Notes on a minibinder for a SnoaL-like domain protein

The target was a SnoaL-like domain protein from Bacteroidota, and the binder was a 65-residue helical minibinder. Changes were tried in turn, each on the best sequence so far, called the parent sequence here. Every structure and every binding outcome below was computed by modelling; nothing was measured at the bench.

Target sequence: MNTTMTSKDAVAGFFSAFGSGDFEGVLNAFDDNVKIVAVREGALQEGSLYGTYEGREGLQAFLSGMGSEFNTQAFDVANVMGEGNVAFANGSFTHEIKKTGKLFSSDWALMCVVENGKIKEYHFFEDSQSYTEANQ

Starting binder sequence: VNMTKKQKKQVKKLKKYIKKIVKEGGNPFLLAYLYLLVSDSDDDKVLNKVEKALKEERKEVLARQ

Modelled complex:
């Protein structure tokens, strides 16, 4: 019987830590070599948060980018599910885009791969058209 | 990262202040970023910049209420 944290528990724990301001728990939820994909895989383009972020430096850039561009008004987690090393979650959010003052609301989905109780892959999906329109 | 005892004490205080601002409704992405910065830094200039950023965020949060 494996005593390692399940993939569901790892992802649910991450959201719980983030929502309660337990940022030590947030940082410890990720593997040091995590791959984070914000919507589209690839190199980060100027003016967009979309792309691939890798490792501790990538996590730093991801959080910094989100904090600099958004004032979050709501972030709701509806479901967290997992099987084996893979977990999924979904929900909705509303951010104010600081640059334009427009609201960006979206449903979202998250896919994670969890190994040794830590998130090794993190792929976040949202309405990219709404993101683009809110930034115009 | 090779922190002095004084820096470790300052980091502990900054992390506690971050948690306070979260409870007051601060921007969680900004606060998580600042938490990561103080966790990974042994540079007094970075720690002081984080302290200033936290004071500014708290001021903005309280003004929204």
């Amino acid at each position: 019987m494996n005593t390692t944290m399940t993939s569901k528990d790892a992802v649910a724990g991450f959201f719980s830590a983030f929502g309660s301001g337990d940022f030590e728990g947030v940082l410890n939820a990720f593997d040091d070599n995590v791959k984070i994909v914000a919507v589209r895989e690839g190199a980060l383009q100027e003016g967009s948060l979309y792309g691939t972020y890798e490792g501790r430096e990538g996590l730093q850039a991801f959080l910094s980018g989100m904090g600099s561009e958004f004032n979050t008004q709501a972030f709701d987690v509806a479901n967290v599910m997992g099987e084996g090393n893979v977990a999924f979650a979904n929900g909705s959010f509303t951010h104010e885009i600081k640059k334009t003052g427009k609201l960006f609301s979206s449903d979202w989905a998250l896919m994670c791969v969890v190994e040794n109780g830590k998130i090794k892959e993190y792929h976040f999906f949202e309405d990219s058209q709404s993101y683009t329109e809110a930034n115009q | 990262v090779n922190m002095t005892k004084k820096q470790k004490k300052q980091v502990k205080k900054l992390k506690k202040y971050i948690k306070k601002i979260v409870k007051e409704g601060g921007n969680p992405f900004l606060l998580a970023y600042l938490y990561l910065l103080v966790s990974d830094s042994d540079d007094d200039k970075v720690l002081n910049k984080v302290e200033k950023a936290l004071k500014e965020e708290r001021k903005e949060v309280l003004a929204r209420q």

In the starting model, the binder laid two helices and the loop between them against a mostly helical, largely greasy patch of the target. Helix 2 supplied most of the contacts. Its Pro28 and Phe29 met the target's Phe18, and Phe29 also reached the target's Met66. Leu31, Ala32 and Tyr35 gathered around the target's Phe23, with Ala32 also touching Leu63 and Tyr35 extending to Glu24 and Leu27. Tyr33 lay against the target's Gln60, Leu63 and Ser64, while Leu36 covered Leu27, Leu59 and Gln60. At the far edge, the binder's Asp40 formed a salt bridge with the target's Arg56. From helix 1, Ile18 and Val22 added contacts to Phe23, and Val22 also touched Gly21. In the loop, the side chain of Asn27 hydrogen-bonded to the target's backbone at Phe70.

The first variant carried leucine in place of Tyr17, on helix 1. It was predicted to bind on par with the parent sequence, which stayed as it was. Neither the old tyrosine nor the new leucine had a steady contact with the target in the models. The likely reason for the flat result is that this position lies outside the working interface, so its side chain had little to gain or lose there.

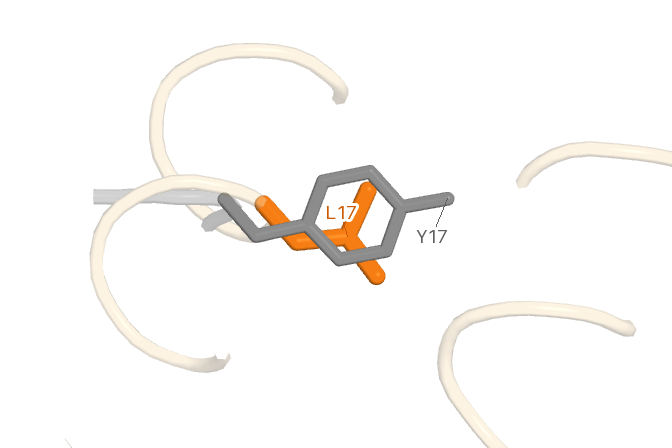
Leucine in place of Tyr17, with the old side chain in gray and the new one in orange; no target residue is close enough to be drawn. Throughout, dashed lines are the polar contacts of just the one model drawn; the description keeps to bonds found in a majority of the models.

Next came glutamate in place of Tyr35, on helix 2. Predicted affinity for the target decreased relative to the parent sequence, which was kept. Tyr35 had rested on the target's Phe23, Glu24 and Leu27; Glu35 kept only Phe23. A probable cause is charge: an acid gains little from greasy neighbors, and the target's own Glu24 is close by and would tend to repel it.

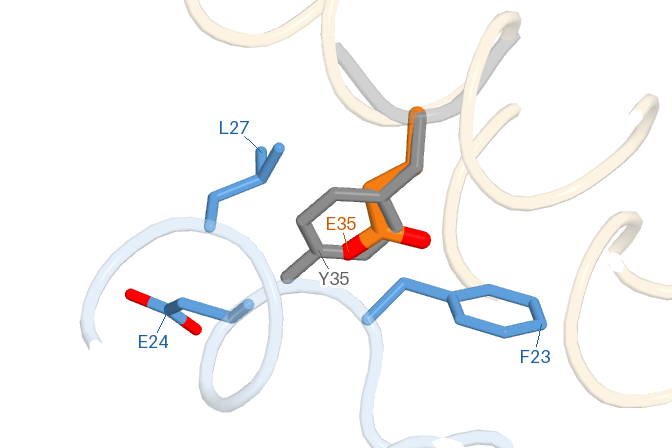
Glutamate in place of Tyr35, with target residues Phe23, Glu24 and Leu27.

The same position was then given isoleucine in place of Tyr35. The swap appeared to impair predicted binding, and the parent sequence again stayed put. Ile35 still touched Phe23, Glu24 and Leu27, so the list of partners does not explain the drop. Isoleucine is smaller and has no aromatic ring, so it may have covered those same residues less fully than tyrosine did.

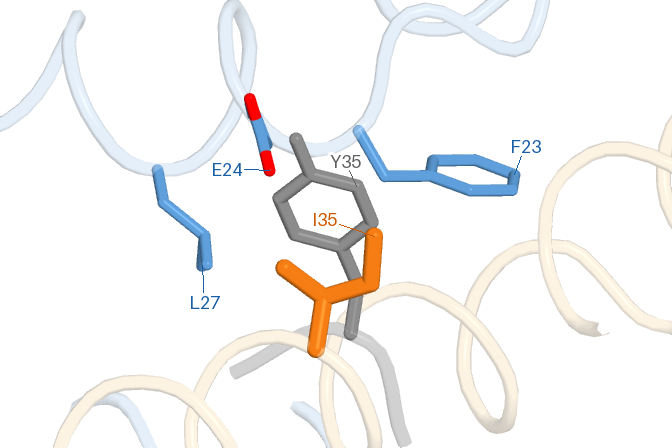
Isoleucine in place of Tyr35, with target residues Phe23, Glu24 and Leu27.

Another variant had methionine in place of Leu31, on helix 2. Its modelled engagement with the target remained steady, level with the parent sequence, which was not replaced. Leu31 had touched the target's Phe23, and Met31 did the same. Both side chains are greasy and similar in size, which probably made them interchangeable here.

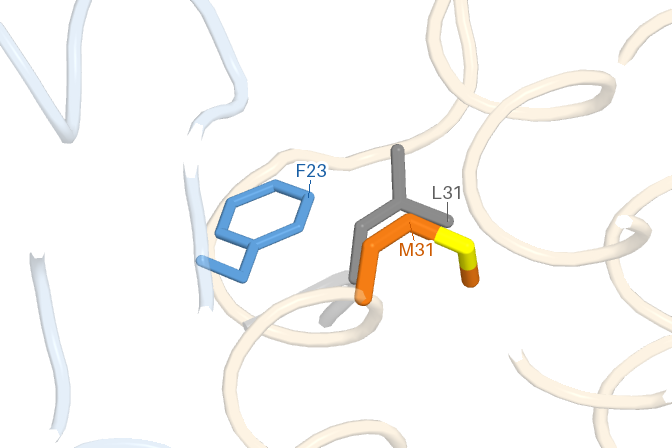
Methionine in place of Leu31, with target residue Phe23.

Two swaps were then made together: lysine in place of Leu36 and leucine in place of Asp40, both toward the far end of helix 2. Computed scoring placed the pair far below the parent sequence, which was retained. Leu36 had covered Leu27, Leu59 and Gln60 of the target, and Asp40 had held the salt bridge to Arg56. The model of the variant was too uncertain to say what the new residues touched. The pair put a positive charge near Arg56 while removing the negative charge that paired with it, a plausible reason for the loss, though the two swaps cannot be separated.

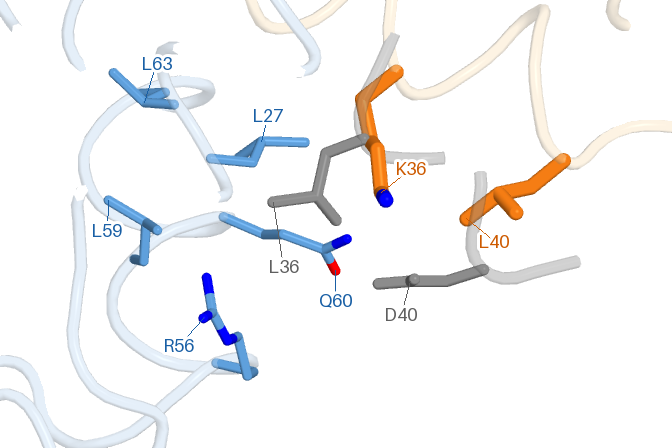
Lysine in place of Leu36 and leucine in place of Asp40, with target residues Leu27, Arg56, Leu59, Gln60 and Leu63.

Phenylalanine in place of Leu37, on helix 2, followed. The variant was expected to show weaker binding than the parent sequence, which therefore stood. Leu37 had made only a marginal contact with the target's Gln60, and Phe37 made no steady one. Elsewhere, the binder's Asp40 picked up a hydrogen bond to Gln60, without rescuing the prediction. The bulkier ring may have fitted poorly at this edge, but the contacts give no firm explanation.

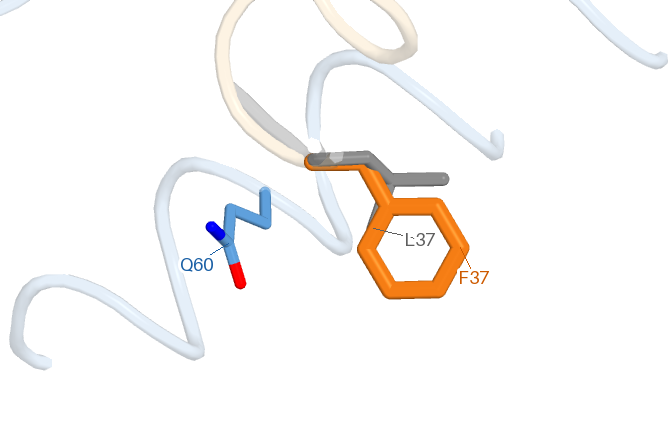
Phenylalanine in place of Leu37, with target residue Gln60.

Position 36 came up again, this time with aspartate in place of Leu36. Predicted affinity was maintained relative to the parent sequence, and nothing was carried forward. Asp36 kept contact with the target's Leu27 and Gln60 but lost Leu59, while gaining a hydrogen bond to Gln60. That new polar contact may have offset the greasy surface given up.

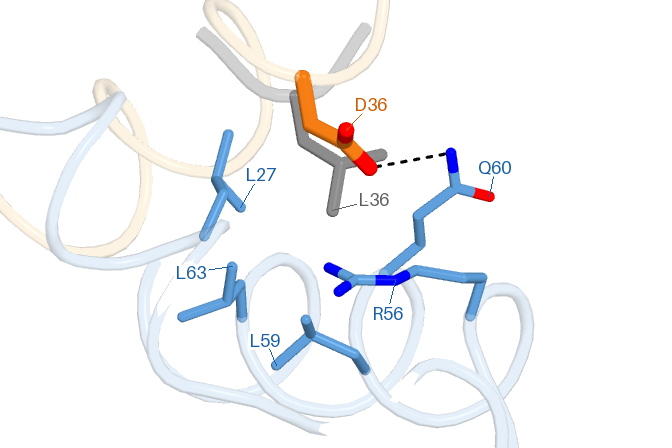
Aspartate in place of Leu36, with target residues Leu27, Arg56, Leu59, Gln60 and Leu63.

The next variant had glutamate in place of Ala32, in the middle of helix 2. The swap appeared to impair predicted binding, so the parent sequence was unchanged. Ala32 had touched the target's Phe23 and Leu63; Glu32 touched both, and Phe18 and Val26 as well. More contacts did not mean a better prediction, perhaps because a longer, charged side chain was being held among greasy residues.

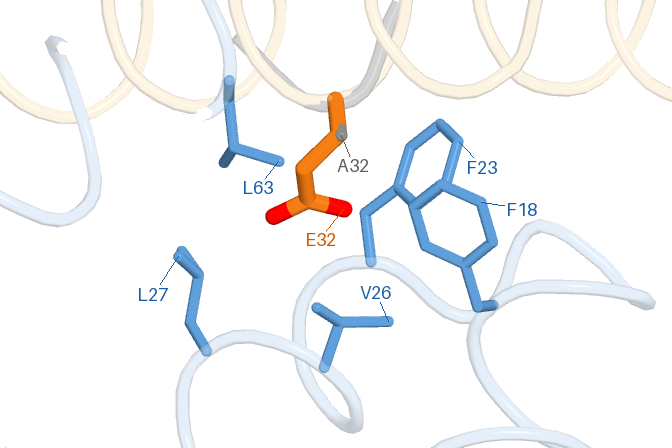
Glutamate in place of Ala32, with target residues Phe18, Phe23, Val26, Leu27 and Leu63.

Glutamine in place of Ala32 was combined with tyrosine in place of Asp40. The pair's modelled engagement with the target faded, and the parent sequence was kept. Gln32 held Phe23 and Leu63 and added Phe18. Tyr40 gave up the salt bridge to Arg56 for packing and a hydrogen bond at Gln60. Nearby, the Asn27 side chain moved its hydrogen bond from the target's backbone at Phe70 to that at Thr72, and Tyr33 lost Gln60 and Leu63. The lost charge pair and the larger residue at 32 could each have contributed; this variant cannot say which mattered more.

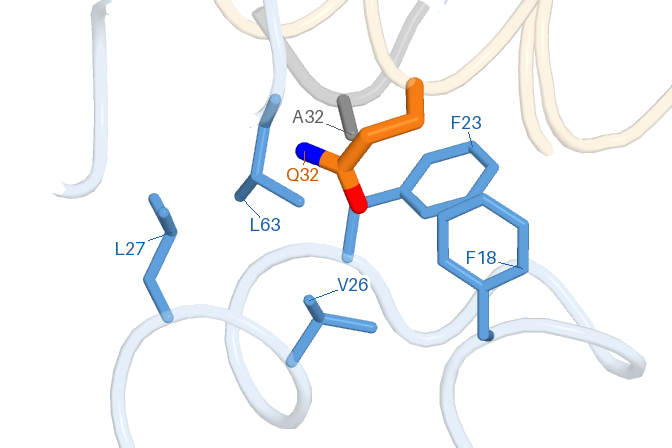
Glutamine in place of Ala32, with target residues Phe18, Phe23, Val26, Leu27 and Leu63.

Methionine in place of Leu36 was tried next. Computed scoring placed it above the parent sequence, and it became the new parent. Leu36 had covered the target's Leu27, Leu59 and Gln60; Met36 kept all three and added Arg56. Methionine's longer, flexible, greasy side chain probably let it reach further without giving up the original surface.

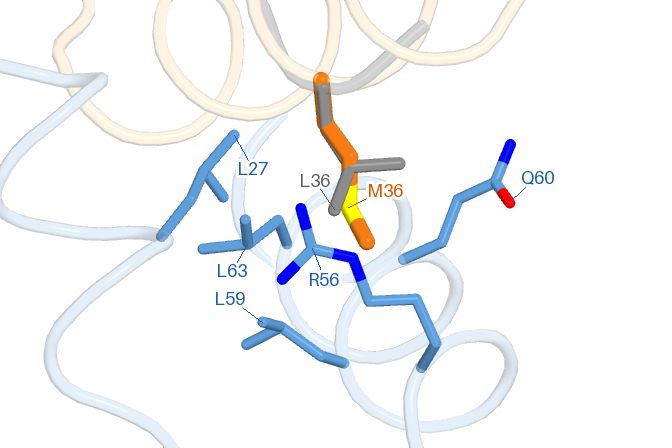
Methionine in place of Leu36, with target residues Leu27, Arg56, Leu59, Gln60 and Leu63.

On that background, tryptophan in place of Phe29 and methionine in place of Leu31 were introduced together. The variant was predicted to bind more strongly than the parent sequence, and both swaps were carried forward. Phe29 had touched the target's Phe18 and Met66; Trp29 kept these, added Leu63, and formed a hydrogen bond to Thr72. Met31 touched Phe23, as Leu31 had. Methionine at 31 had been neutral by itself in the starting sequence, so the larger tryptophan may account for much of the gain, but it was not tested alone.

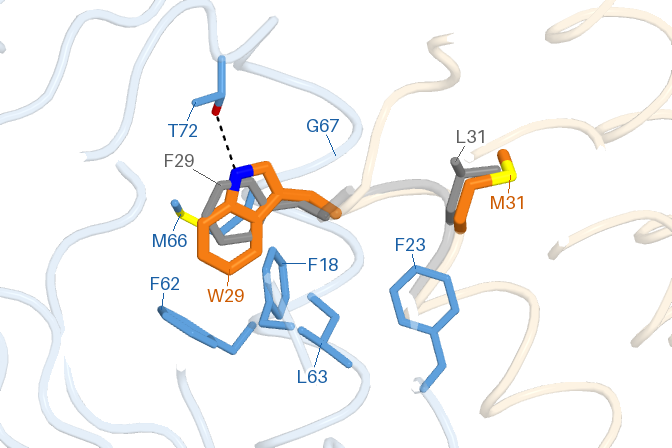
Tryptophan in place of Phe29 and methionine in place of Leu31, with target residues Phe18, Phe23, Phe62, Leu63, Met66, Gly67 and Thr72.

The following variant had proline in place of Leu30, on helix 2. Its predicted affinity decreased sharply against the parent sequence, which was kept. Leu30 had only grazed the target's Gly67, and Pro30 actually sat against it more fully. However, Asn27 lost a hydrogen bond to the target's backbone at Gly67, and Leu37 lost its contact with Gln60. Proline is a poor fit inside most helices, so a disturbed helix 2 is the likeliest reason.

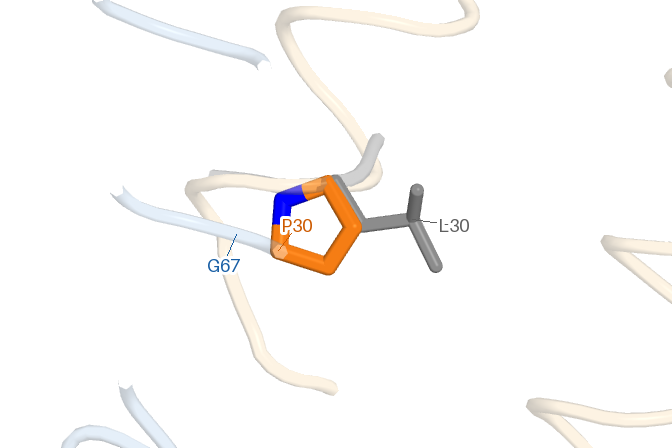
Proline in place of Leu30, with target residue Gly67.

Phenylalanine in place of Tyr33, also on helix 2, came next. The swap appeared to have no effect on predicted binding, and the parent sequence stayed. Both side chains lay against the target's Gln60, Leu63 and Ser64. The two differ only by a hydroxyl group, which suggests that the aromatic ring did the work here.

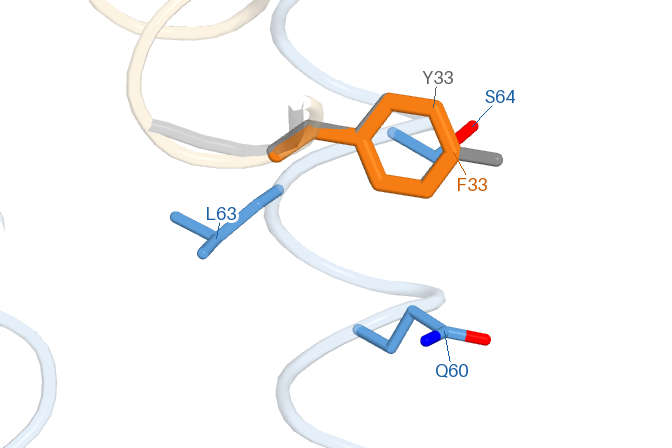
Phenylalanine in place of Tyr33, with target residues Gln60, Leu63 and Ser64.

Tyrosine in place of Asn27, in the loop, was paired with isoleucine in place of Met36. The modelled engagement with the target faded badly, and the parent sequence was retained. In the parent, Asn27 hydrogen-bonded to the target's backbone at Gly67 and Phe70 and to Asn71, while Met36 covered Leu27, Arg56, Leu59 and Gln60. The variant's model was too unsure to show any replacement contacts. Tyrosine is much bulkier than asparagine and may not have fitted that hydrogen-bonding spot, but the share owed to each swap is unknown.

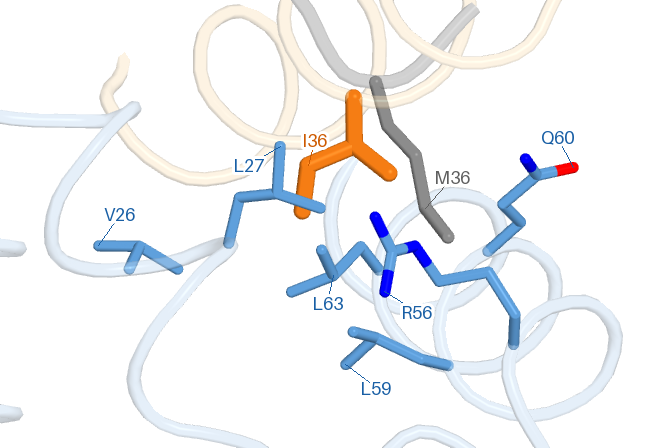
Isoleucine in place of Met36, with target residues Val26, Leu27, Arg56, Leu59, Gln60 and Leu63.

Position 32 was revisited with tyrosine in place of Ala32. Computed scoring placed the variant far below the parent sequence, which did not change. Tyr32 touched Phe23 and Leu63, as alanine had, plus Phe18, Leu27 and Ser64. In exchange, Asn27 lost its hydrogen bonds to the target's backbone at Gly67 and Phe70, and Trp29 lost Leu63. The large ring probably crowded a tight spot and disturbed its neighbors.

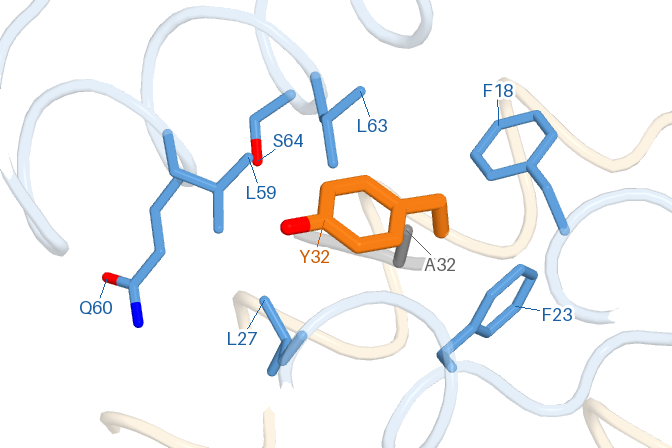
Tyrosine in place of Ala32, with target residues Phe18, Phe23, Leu27, Leu59, Gln60, Leu63 and Ser64.

The next swap was isoleucine in place of Met31. The variant was expected to show weaker binding than the parent sequence, which held its place. Ile31 still touched Phe23, and Leu30 gained a contact with Gly67, but the binder's Tyr35 lost its hydrogen bond to the target's Glu24. Isoleucine branches close to the backbone and is stiffer than methionine, which may have suited this helical position less well.

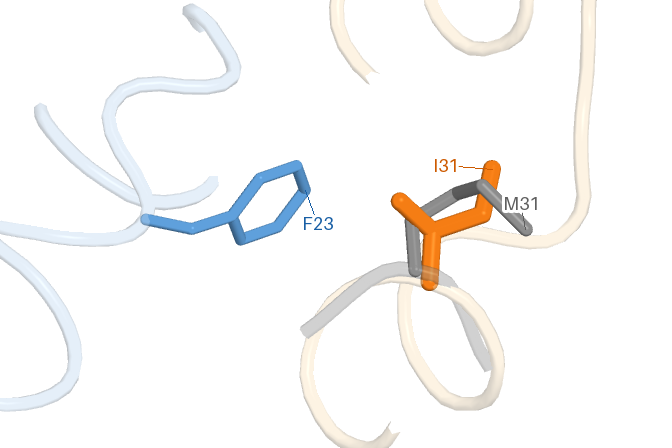
Isoleucine in place of Met31, with target residue Phe23.

Valine in place of Met31 was then modelled. Predicted affinity fell by a large margin relative to the parent sequence, which remained in use. Val31 also kept Phe23, and Tyr35 again lost its hydrogen bond to Glu24. Valine shares isoleucine's branching and is smaller still, so it probably filled the space beside Phe23 even less well.

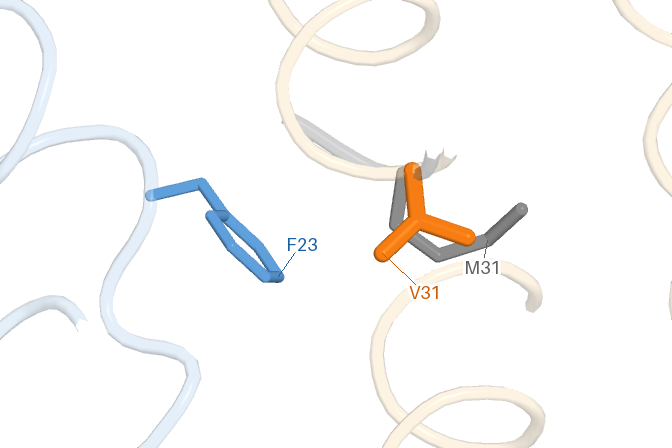
Valine in place of Met31, with target residue Phe23.

Methionine in place of Pro28, at the start of helix 2, was the next change. The swap appeared to improve predicted binding, and it was carried into the parent sequence. Pro28 had touched only the target's Phe18; Met28 touched Phe18 and Phe23. Trp29 gained Gly67, while Asn27 gave up its hydrogen bond to the backbone there. Methionine's longer greasy side chain probably covered more of the two phenylalanines.

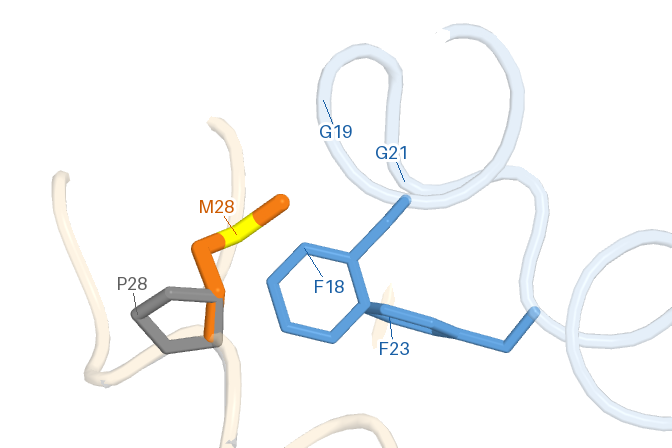
Methionine in place of Pro28, with target residues Phe18, Gly19, Gly21 and Phe23.

This last variant was the overall best, with a predicted ranking far above the starting design and a confidently modelled interface. It differed from the start by Met28, Trp29, Met31 and Met36.

Best binder sequence: VNMTKKQKKQVKKLKKYIKKIVKEGGNMWLMAYLYMLVSDSDDDKVLNKVEKALKEERKEVLARQ

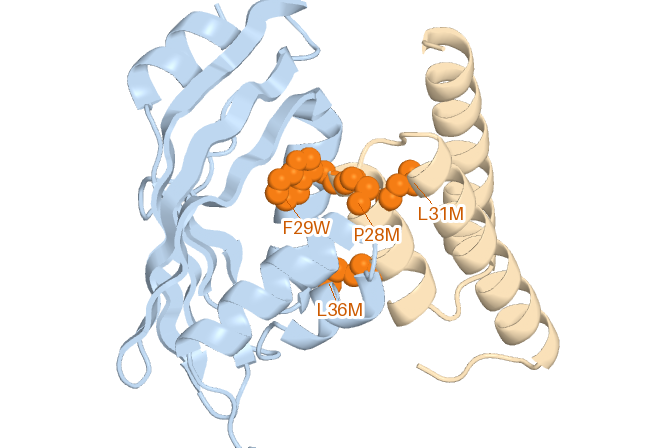
The whole final complex, with the target in pale blue, the binder in pale orange, and the side chains that differ from the start as orange spheres.

Taken together, the predictions favor a binder whose second helix lays a greasy, closely fitted face over the target's Phe18, Phe23, Leu27, Leu59 and Leu63. Long, flexible methionines were favored at 28 and 36. Aspartate was tolerated at 36, while lysine and isoleucine there were seen only in failing pairs. At 29, tryptophan looked promising for its broad contact and its hydrogen bond to Thr72, though it arrived together with Met31. Position 31 accepted leucine or methionine, but not isoleucine or valine.

Position 32 called for something small: alanine outdid glutamate and tyrosine, and glutamine fared poorly in a pair. Position 33 needed an aromatic ring, with or without the hydroxyl. Position 35 favored tyrosine over both glutamate and isoleucine, and 37 favored leucine over phenylalanine. Proline at 30 is best avoided.

Around this core, the polar contacts of Asn27 with the target's strand and of Asp40 with Arg56 look worth keeping. Each was replaced only alongside another swap, so their separate value remains uncertain. Ile18 and Val22 touched Phe23 throughout but were never varied, and position 17 seemed free to change.